# Editing a nanobody against MraZ

The target was the transcriptional regulator MraZ from Candidatus Rokubacteria bacterium.

Target sequence: MKWDEFPPIPTTGRARGAKWGHRWGRAERRRDGVFRGSYEHTIDLKGRLSIPSRFREELSKREVDTLVLTAGDRCIWAFPVDEWERFEERLTQQPPFSPQTRGVRRMLVGRSKDCPVDRVGRTLVPPELREFAGLERHVTIVGQLDYFEIWNRERFVSYDQDQRGRFDEITGKLSELRMGT

Starting nanobody, numbered sequentially along the chain: QVQLVESGGGVVQTGDSLMLSCTVSGHTSSIFFMGWFRQTPRKQREFVAAIHTVFGIPIYGNSVKGRFTVSRDNAKNMVYLRMNSLKPEDTAVYFCAVEDLRLILSGDPEDLFYWGQGTQVTVSS

A model of the two together, with the target as the first chain:
């Protein structure tokens, strides 16, 4: 593969599909982002978790009654099954970092589980995923437009603090940090 | 939006070690691969190493296997490349790159990765 066949490496993080002009660029994305906001919920002893009513409304608009749950970065990623199927198709069609990473890249698919949402709006989180994400009774559910995340609540607080761009100052005298200050 | 900044490049001698780091800012938990590529002026971009952020699995290119180590600081969203036993053939611009779930979901085949600006590594004989 010749080097001049690769697109230029962008210097920002905002590279958009301007080079191709394909019909499915930003104008062809799914309807507006559907999962927004953070919700504090609980998971019961059997692993049943209530889905936020706003998210259930979005699933209903899609005529979807099943989530696909998989291991995420320190959390669980939850997709409507229709969105997951599109993700799987694209993951298969798009080139990876290299051929050596292809098999590892697809481990997300191998760790996924179909999790129906019942008539009262709950889903059963598989034990393996609960253990992976360290889920305890209190969980935080975070919308990410096309999908959402399920976190151990305390782990999410720690993650959110680290993301405020203050990690080199965390060891300093700022002992009473507040979320979003 | 995600921004990547590499650091740690420089001029070293054959046999030396060097560590590169990549700070990822403005990102979310949707990044699932972080890795390194390198390029010389007259050759195509070569895969160096990557780590799966969810499962922690490192993968190496054949030319660096056994000499380089990729690692990640989960709390700080940083990825490192420790380069041991450096050779003149390792001279290149080294780029950090990440693969992000949201880019795959957007469906744009040209927006597969976020890339850093690159850092020069020069290994003198």

All structures and binding changes described here were predicted computationally, and none was observed in an experiment.

## 1. E99L+S106G

Predicted binding was much weaker with the CDR3 edits E99L+S106G. In the starting nanobody, E99 lay against target F97 and formed a salt bridge with target R105, while S106 only grazed the target. The variant could not be placed reliably. Leucine cannot form that salt bridge, a likely cost, although glycine may also have loosened the loop. The starting design remained the parent sequence.

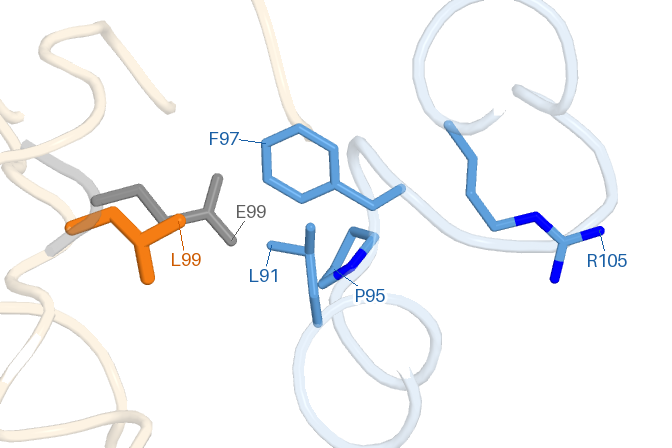
E99L near target F97 and R105, with the old side chain in gray, the new one in orange and target residues in blue. Throughout, dashed lines are the polar contacts of just the one model drawn; the text counts only contacts that most of the models share.

## 2. I31Y+V98E

I31Y+V98E, in CDR1 and CDR3, was expected to reduce affinity sharply. Binder I31 and V98 had made only glancing contact with target D73 and F97, respectively, and no dependable complex emerged for the variant. Such light contacts explained little, but a charge at the base of CDR3 or a bulky ring in CDR1 may have disturbed the loops themselves.

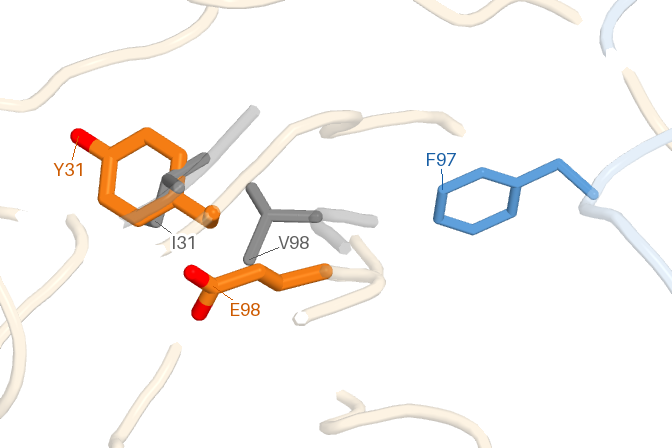
I31Y+V98E, shown with target F97.

## 3. H27Q+R102L

H27Q+R102L was predicted to be very harmful. H27 in CDR1 had brushed target Y159 and Q163, and R102 in CDR3 had brushed target Q144 and Y147. The variant's binding mode was uncertain, and these marginal contacts did not account for so large a loss.

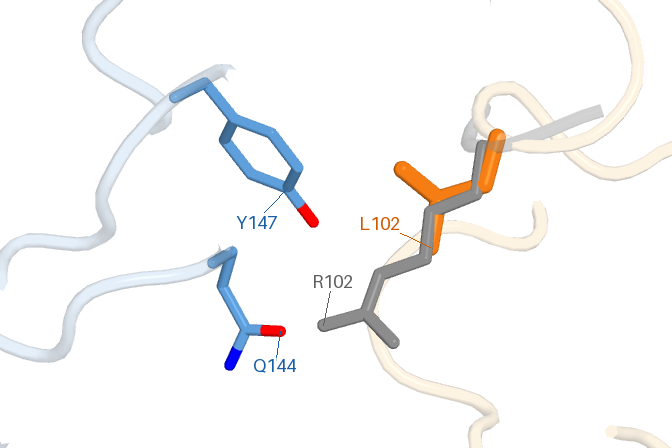
R102L overlaid on the parent sequence's pose, beside target Q144 and Y147.

## 4. F33D+I57M

With F33D+I57M, predicted binding was weaker. F33 in CDR1 had rested against target F97, T101, V104 and R105, whereas aspartate reached only F97. In CDR2, I57 had met target V104 and M107, but methionine found no lasting partner. Both edits thinned the cover over a largely nonpolar patch, where a carboxylate was probably a poor fit.

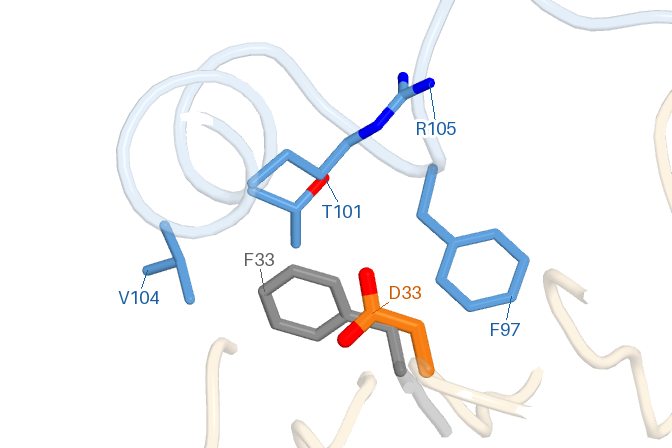
F33D among target F97, T101, V104 and R105.

## 5. V98M+F113I

The CDR3 pair V98M+F113I was expected to reduce affinity greatly. Binder F113 had packed against target F97, with binder V98 at the fringe of the same ring. The variant had no trustworthy pose, so the cause was unclear. Losing an aromatic partner for F97 and crowding the loop base with methionine were both plausible.

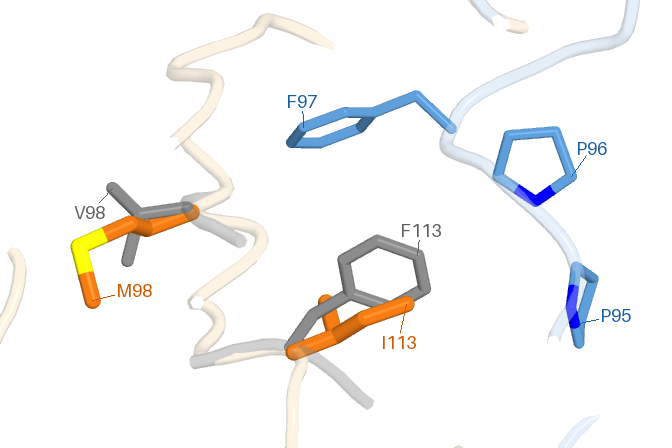
V98M+F113I superimposed on the parent sequence's pose, near target P95, P96 and F97.

## 6. I59D+Y114T

I59D+Y114T gave much weaker predicted binding. I59 in CDR2 had spanned target Q100, T101 and V104, while aspartate kept only Q100. Position 114 in CDR3 made no consistent contact before or after. The nanobody shifted, and its I57 lost target V104 as well. Placing a charge beside this hydrophobic helix face may have been costly, though an indirect effect of Y114T could not be excluded.

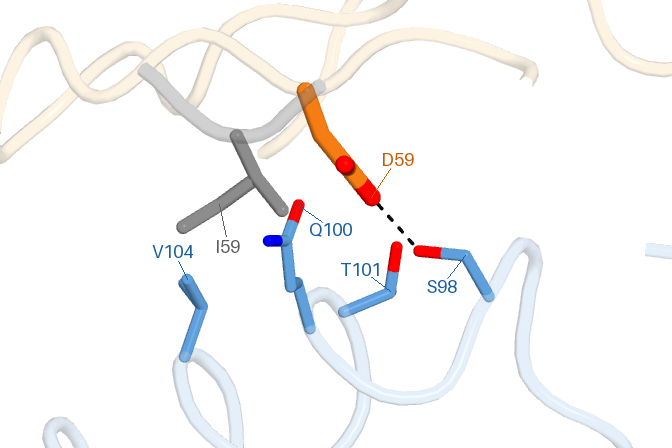
I59D beside target S98, Q100, T101 and V104.

## 7. H52N+F113Y

H52N+F113Y was predicted to be harmless, with no clear benefit. N52 in CDR2 touched target V104 as histidine had. Binder Y113 retained target F97, reached P7 and hydrogen-bonded to the P95 backbone, consistent with tyrosine preserving a useful ring while adding a hydroxyl. The pose moved, however, and losses such as binder V54 against target F132 may have offset the gains. Neither edit was kept.

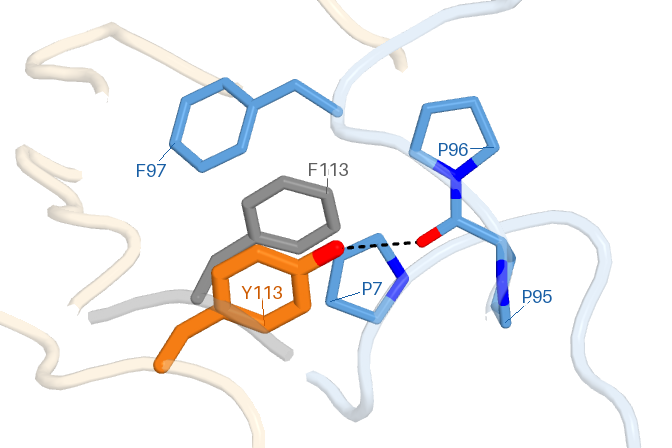
F113Y with target P7, P95, P96 and F97.

## 8. H27T+F113M

A large reduction in affinity was expected for H27T+F113M. Threonine gave up the faint contacts of binder H27 with target Y159 and Q163. Methionine still reached target F97, but the nanobody settled differently, separating its F55 from target L108 and its I57 from target V104. Alongside the isoleucine and tyrosine variants, this suggested a preference for an aromatic ring at binder position 113, although each came with a second edit.

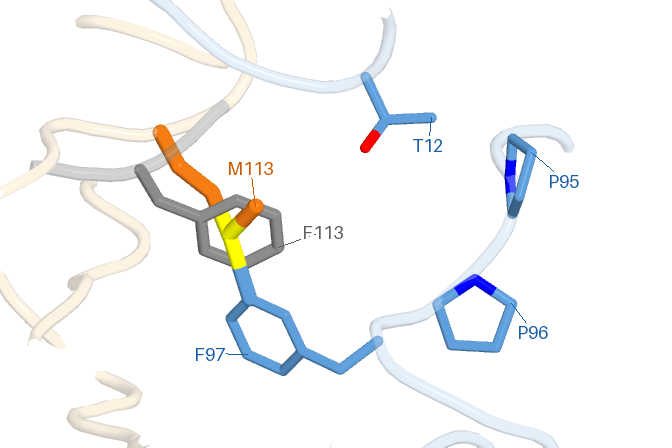
F113M with target T12, P95, P96 and F97.

## 9. L101V+S106R

Predicted binding was stronger with L101V+S106R, and this CDR3 variant became the parent sequence. Valine occupied the same aromatic pocket as leucine, formed by target W77, F79, F87 and Y147. Arginine only skimmed target R90.

The gains appeared in CDR1, where H27 engaged target Q144 and hydrogen-bonded to E149, and T28 made a backbone hydrogen bond with target Y159. Binder L105 meanwhile lost some packing. The smaller valine may have let the loops seat differently, but the two edits were not tested separately.

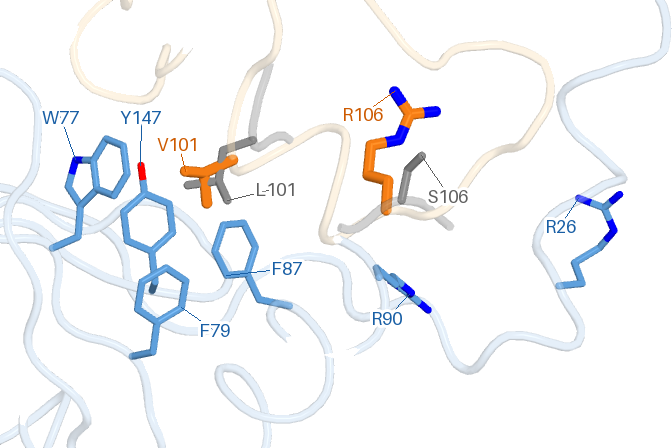
L101V+S106R with target W77, F79, F87, R90 and Y147.

## 10. P109F+F113Q

P109F+F113Q, both in CDR3, was predicted to be severely harmful. Binder F113 had lain against target P96 and F97, while P109 had no persistent contact. No convincing arrangement was found for the variant. Glutamine removed the aromatic ring at 113, and replacing proline may also have released a useful constraint on the loop.

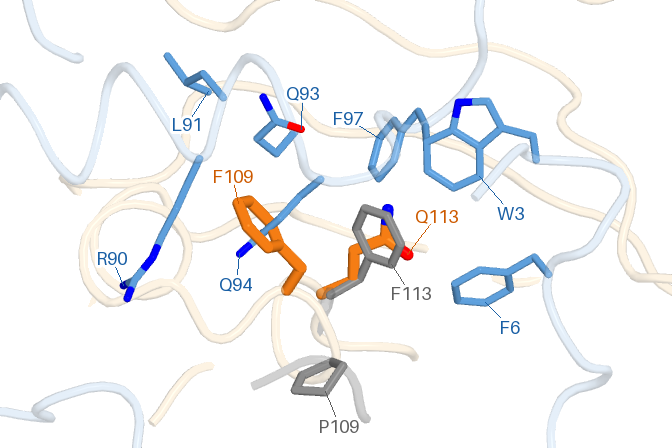
P109F+F113Q laid over the parent sequence's pose, near target R90, Q94 and F97.

## 11. F33L+V54P

F33L+V54P left predicted binding essentially unchanged and was not carried forward. Binder L33 held target T101 and V104 but let go of F97 and R105. In CDR2, proline kept target G72 while losing A71 and F132. As the pose adjusted, neighboring binder F55 picked up both A71 and F132, which may have compensated. Leucine, unlike the earlier aspartate, also kept position 33 nonpolar.

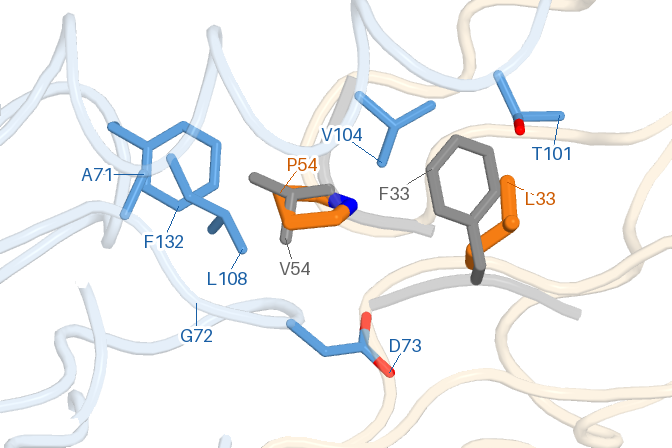
F33L+V54P with target A71, G72, T101, V104 and F132.

## 12. G35I+V101Y

G35I+V101Y was expected to reduce affinity substantially. Binder V101 had sat in the target's aromatic pocket, and G35 in CDR1 had been just within reach of target F97. The variant could not be positioned with confidence. Overcrowding was a reasonable guess at either site, since tyrosine is larger than both residues the pocket had accepted and isoleucine adds a branched side chain where there was none.

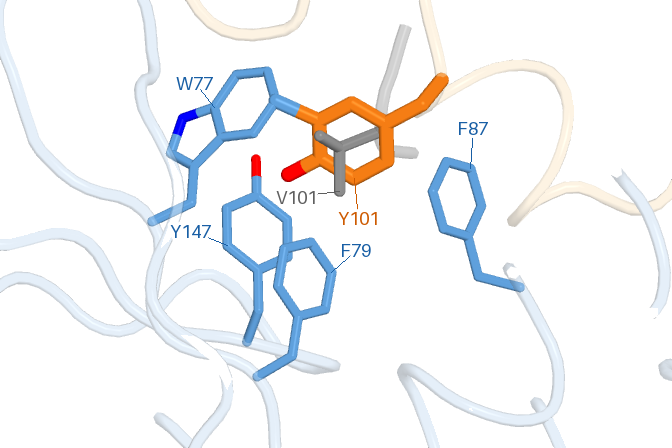
V101Y among target W77, F79, F87 and Y147.

## 13. S29R+I31L

The CDR1 edits S29R+I31L made predicted binding weaker. Binder S29 had hydrogen-bonded to target E149 and made backbone hydrogen bonds with W77 and Y159. Arginine exchanged these for a salt bridge to E149, while position 31 stayed peripheral. The nanobody moved, and its H27 and T28 lost hydrogen bonds to target E149 and Y159. The new charge pair apparently did not repay the disruption of a close-fitting polar network.

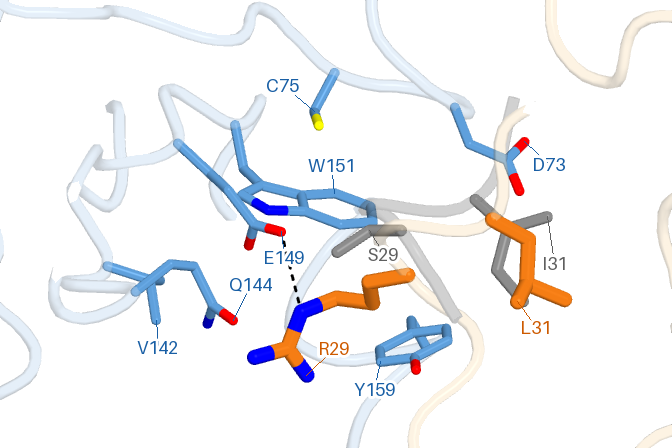
S29R+I31L near target D73, Q144, E149, W151 and Y159.

## 14. F32L+H52F

F32L+H52F was expected to enhance affinity, and both edits joined the parent sequence. In CDR1, leucine retained target W77 but gave up L91 and L108. In CDR2, phenylalanine replaced histidine against target V104, offering it a less polar surface.

The pose shifted so that binder V54 reached target W77 and L108, and binder T53 met target D73, although some other contacts were lost. The benefit may have come from repacking of the two loops together, and could not be assigned to either edit.

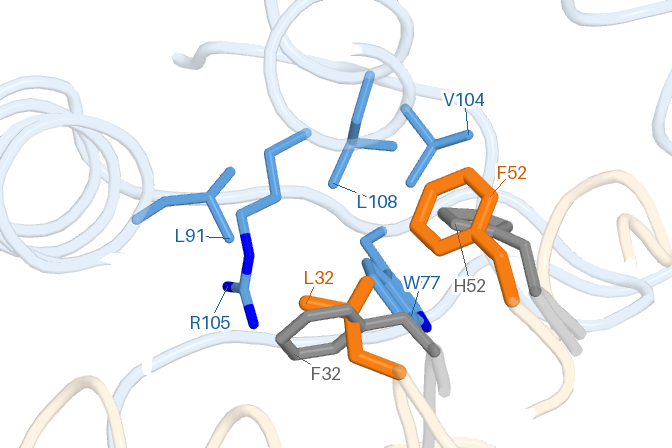
F32L+H52F with target W77, L91, V104 and L108.

## 15. I59L+P109G

I59L+P109G was predicted to be harmless, and the parent sequence was retained. Binder L59 kept target Q100 but lost T101 and V104. In CDR3, glycine made a backbone hydrogen bond with target R90, which proline had hardly reached. Aspartate at 59 had shed the same contacts in a variant that fared far worse, hinting that its charge mattered, though here the new hydrogen bond may have masked a cost.

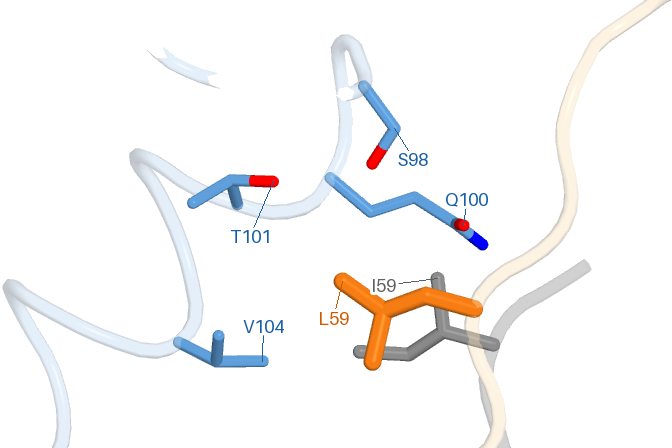
I59L beside target S98, Q100, T101 and V104.

## 16. F33Y+R106Y

Predicted binding was far weaker for F33Y+R106Y. Binder Y33 kept only target F97, losing T101, V104 and R105, perhaps because its hydroxyl did not suit that patch. By this stage, R106 in the parent sequence had a salt bridge to target D146 and a hydrogen bond to the target R31 backbone, despite the nearby positive charge of R30. Tyrosine lost both bonds and hydrogen-bonded to target E83 instead. Either edit could have driven the decline.

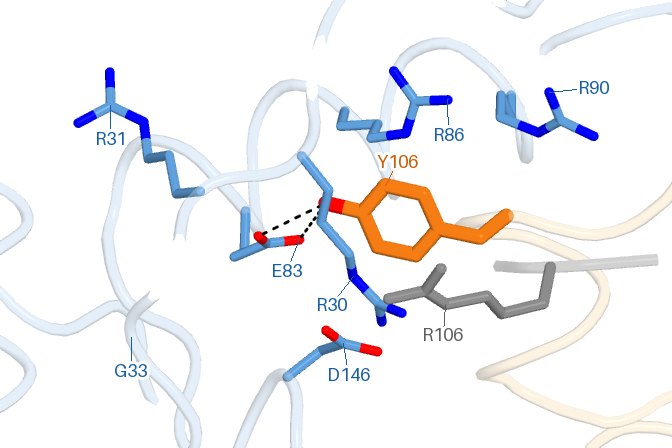
R106Y near target R30, R31, E83, R86 and D146.

## The final design

The best design was variant 14, carrying F32L+H52F+L101V+S106R. Its predicted binding was much stronger than that of the starting nanobody, and its interface was modelled with confidence.

Final sequence: QVQLVESGGGVVQTGDSLMLSCTVSGHTSSILFMGWFRQTPRKQREFVAAIFTVFGIPIYGNSVKGRFTVSRDNAKNMVYLRMNSLKPEDTAVYFCAVEDVRLILRGDPEDLFYWGQGTQVTVSS

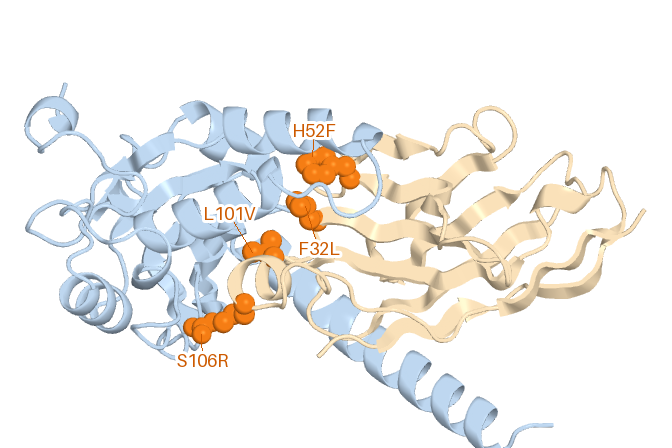
The final complex, with the target in pale blue, the nanobody in pale orange and side chains that differ from the start as orange spheres.

## What MraZ wanted from a binder

The predictions favored nonpolar cover over target F97 and the helix bearing T101, V104, M107 and L108. Binder F33, F52, V54, F55, I57 and I59 supplied much of it, with framework F37 and F47 also meeting F97. Phenylalanine or leucine was acceptable at binder position 33, and phenylalanine or tyrosine at 113. The target pocket of W77, F79, F87 and Y147 suited a compact aliphatic residue at binder position 101, with binder L32 also resting on W77.

Around this core, the predictions favored closely fitted polar groups: binder H27 and a small S29 bonding to target E149 and Y159, an acid at 99 facing target R105, and arginine at 106 reaching target D146.

Predicted binding was weaker in variants that put acids at binder positions 33, 59 or 98, enlarged 29, 35 or 101, placed tyrosine at 33 and 106, or removed H27, E99 or the ring at 113. Those are the changes to avoid, with the caution that every edit was made as one of a pair, so each single-position preference remains an inference.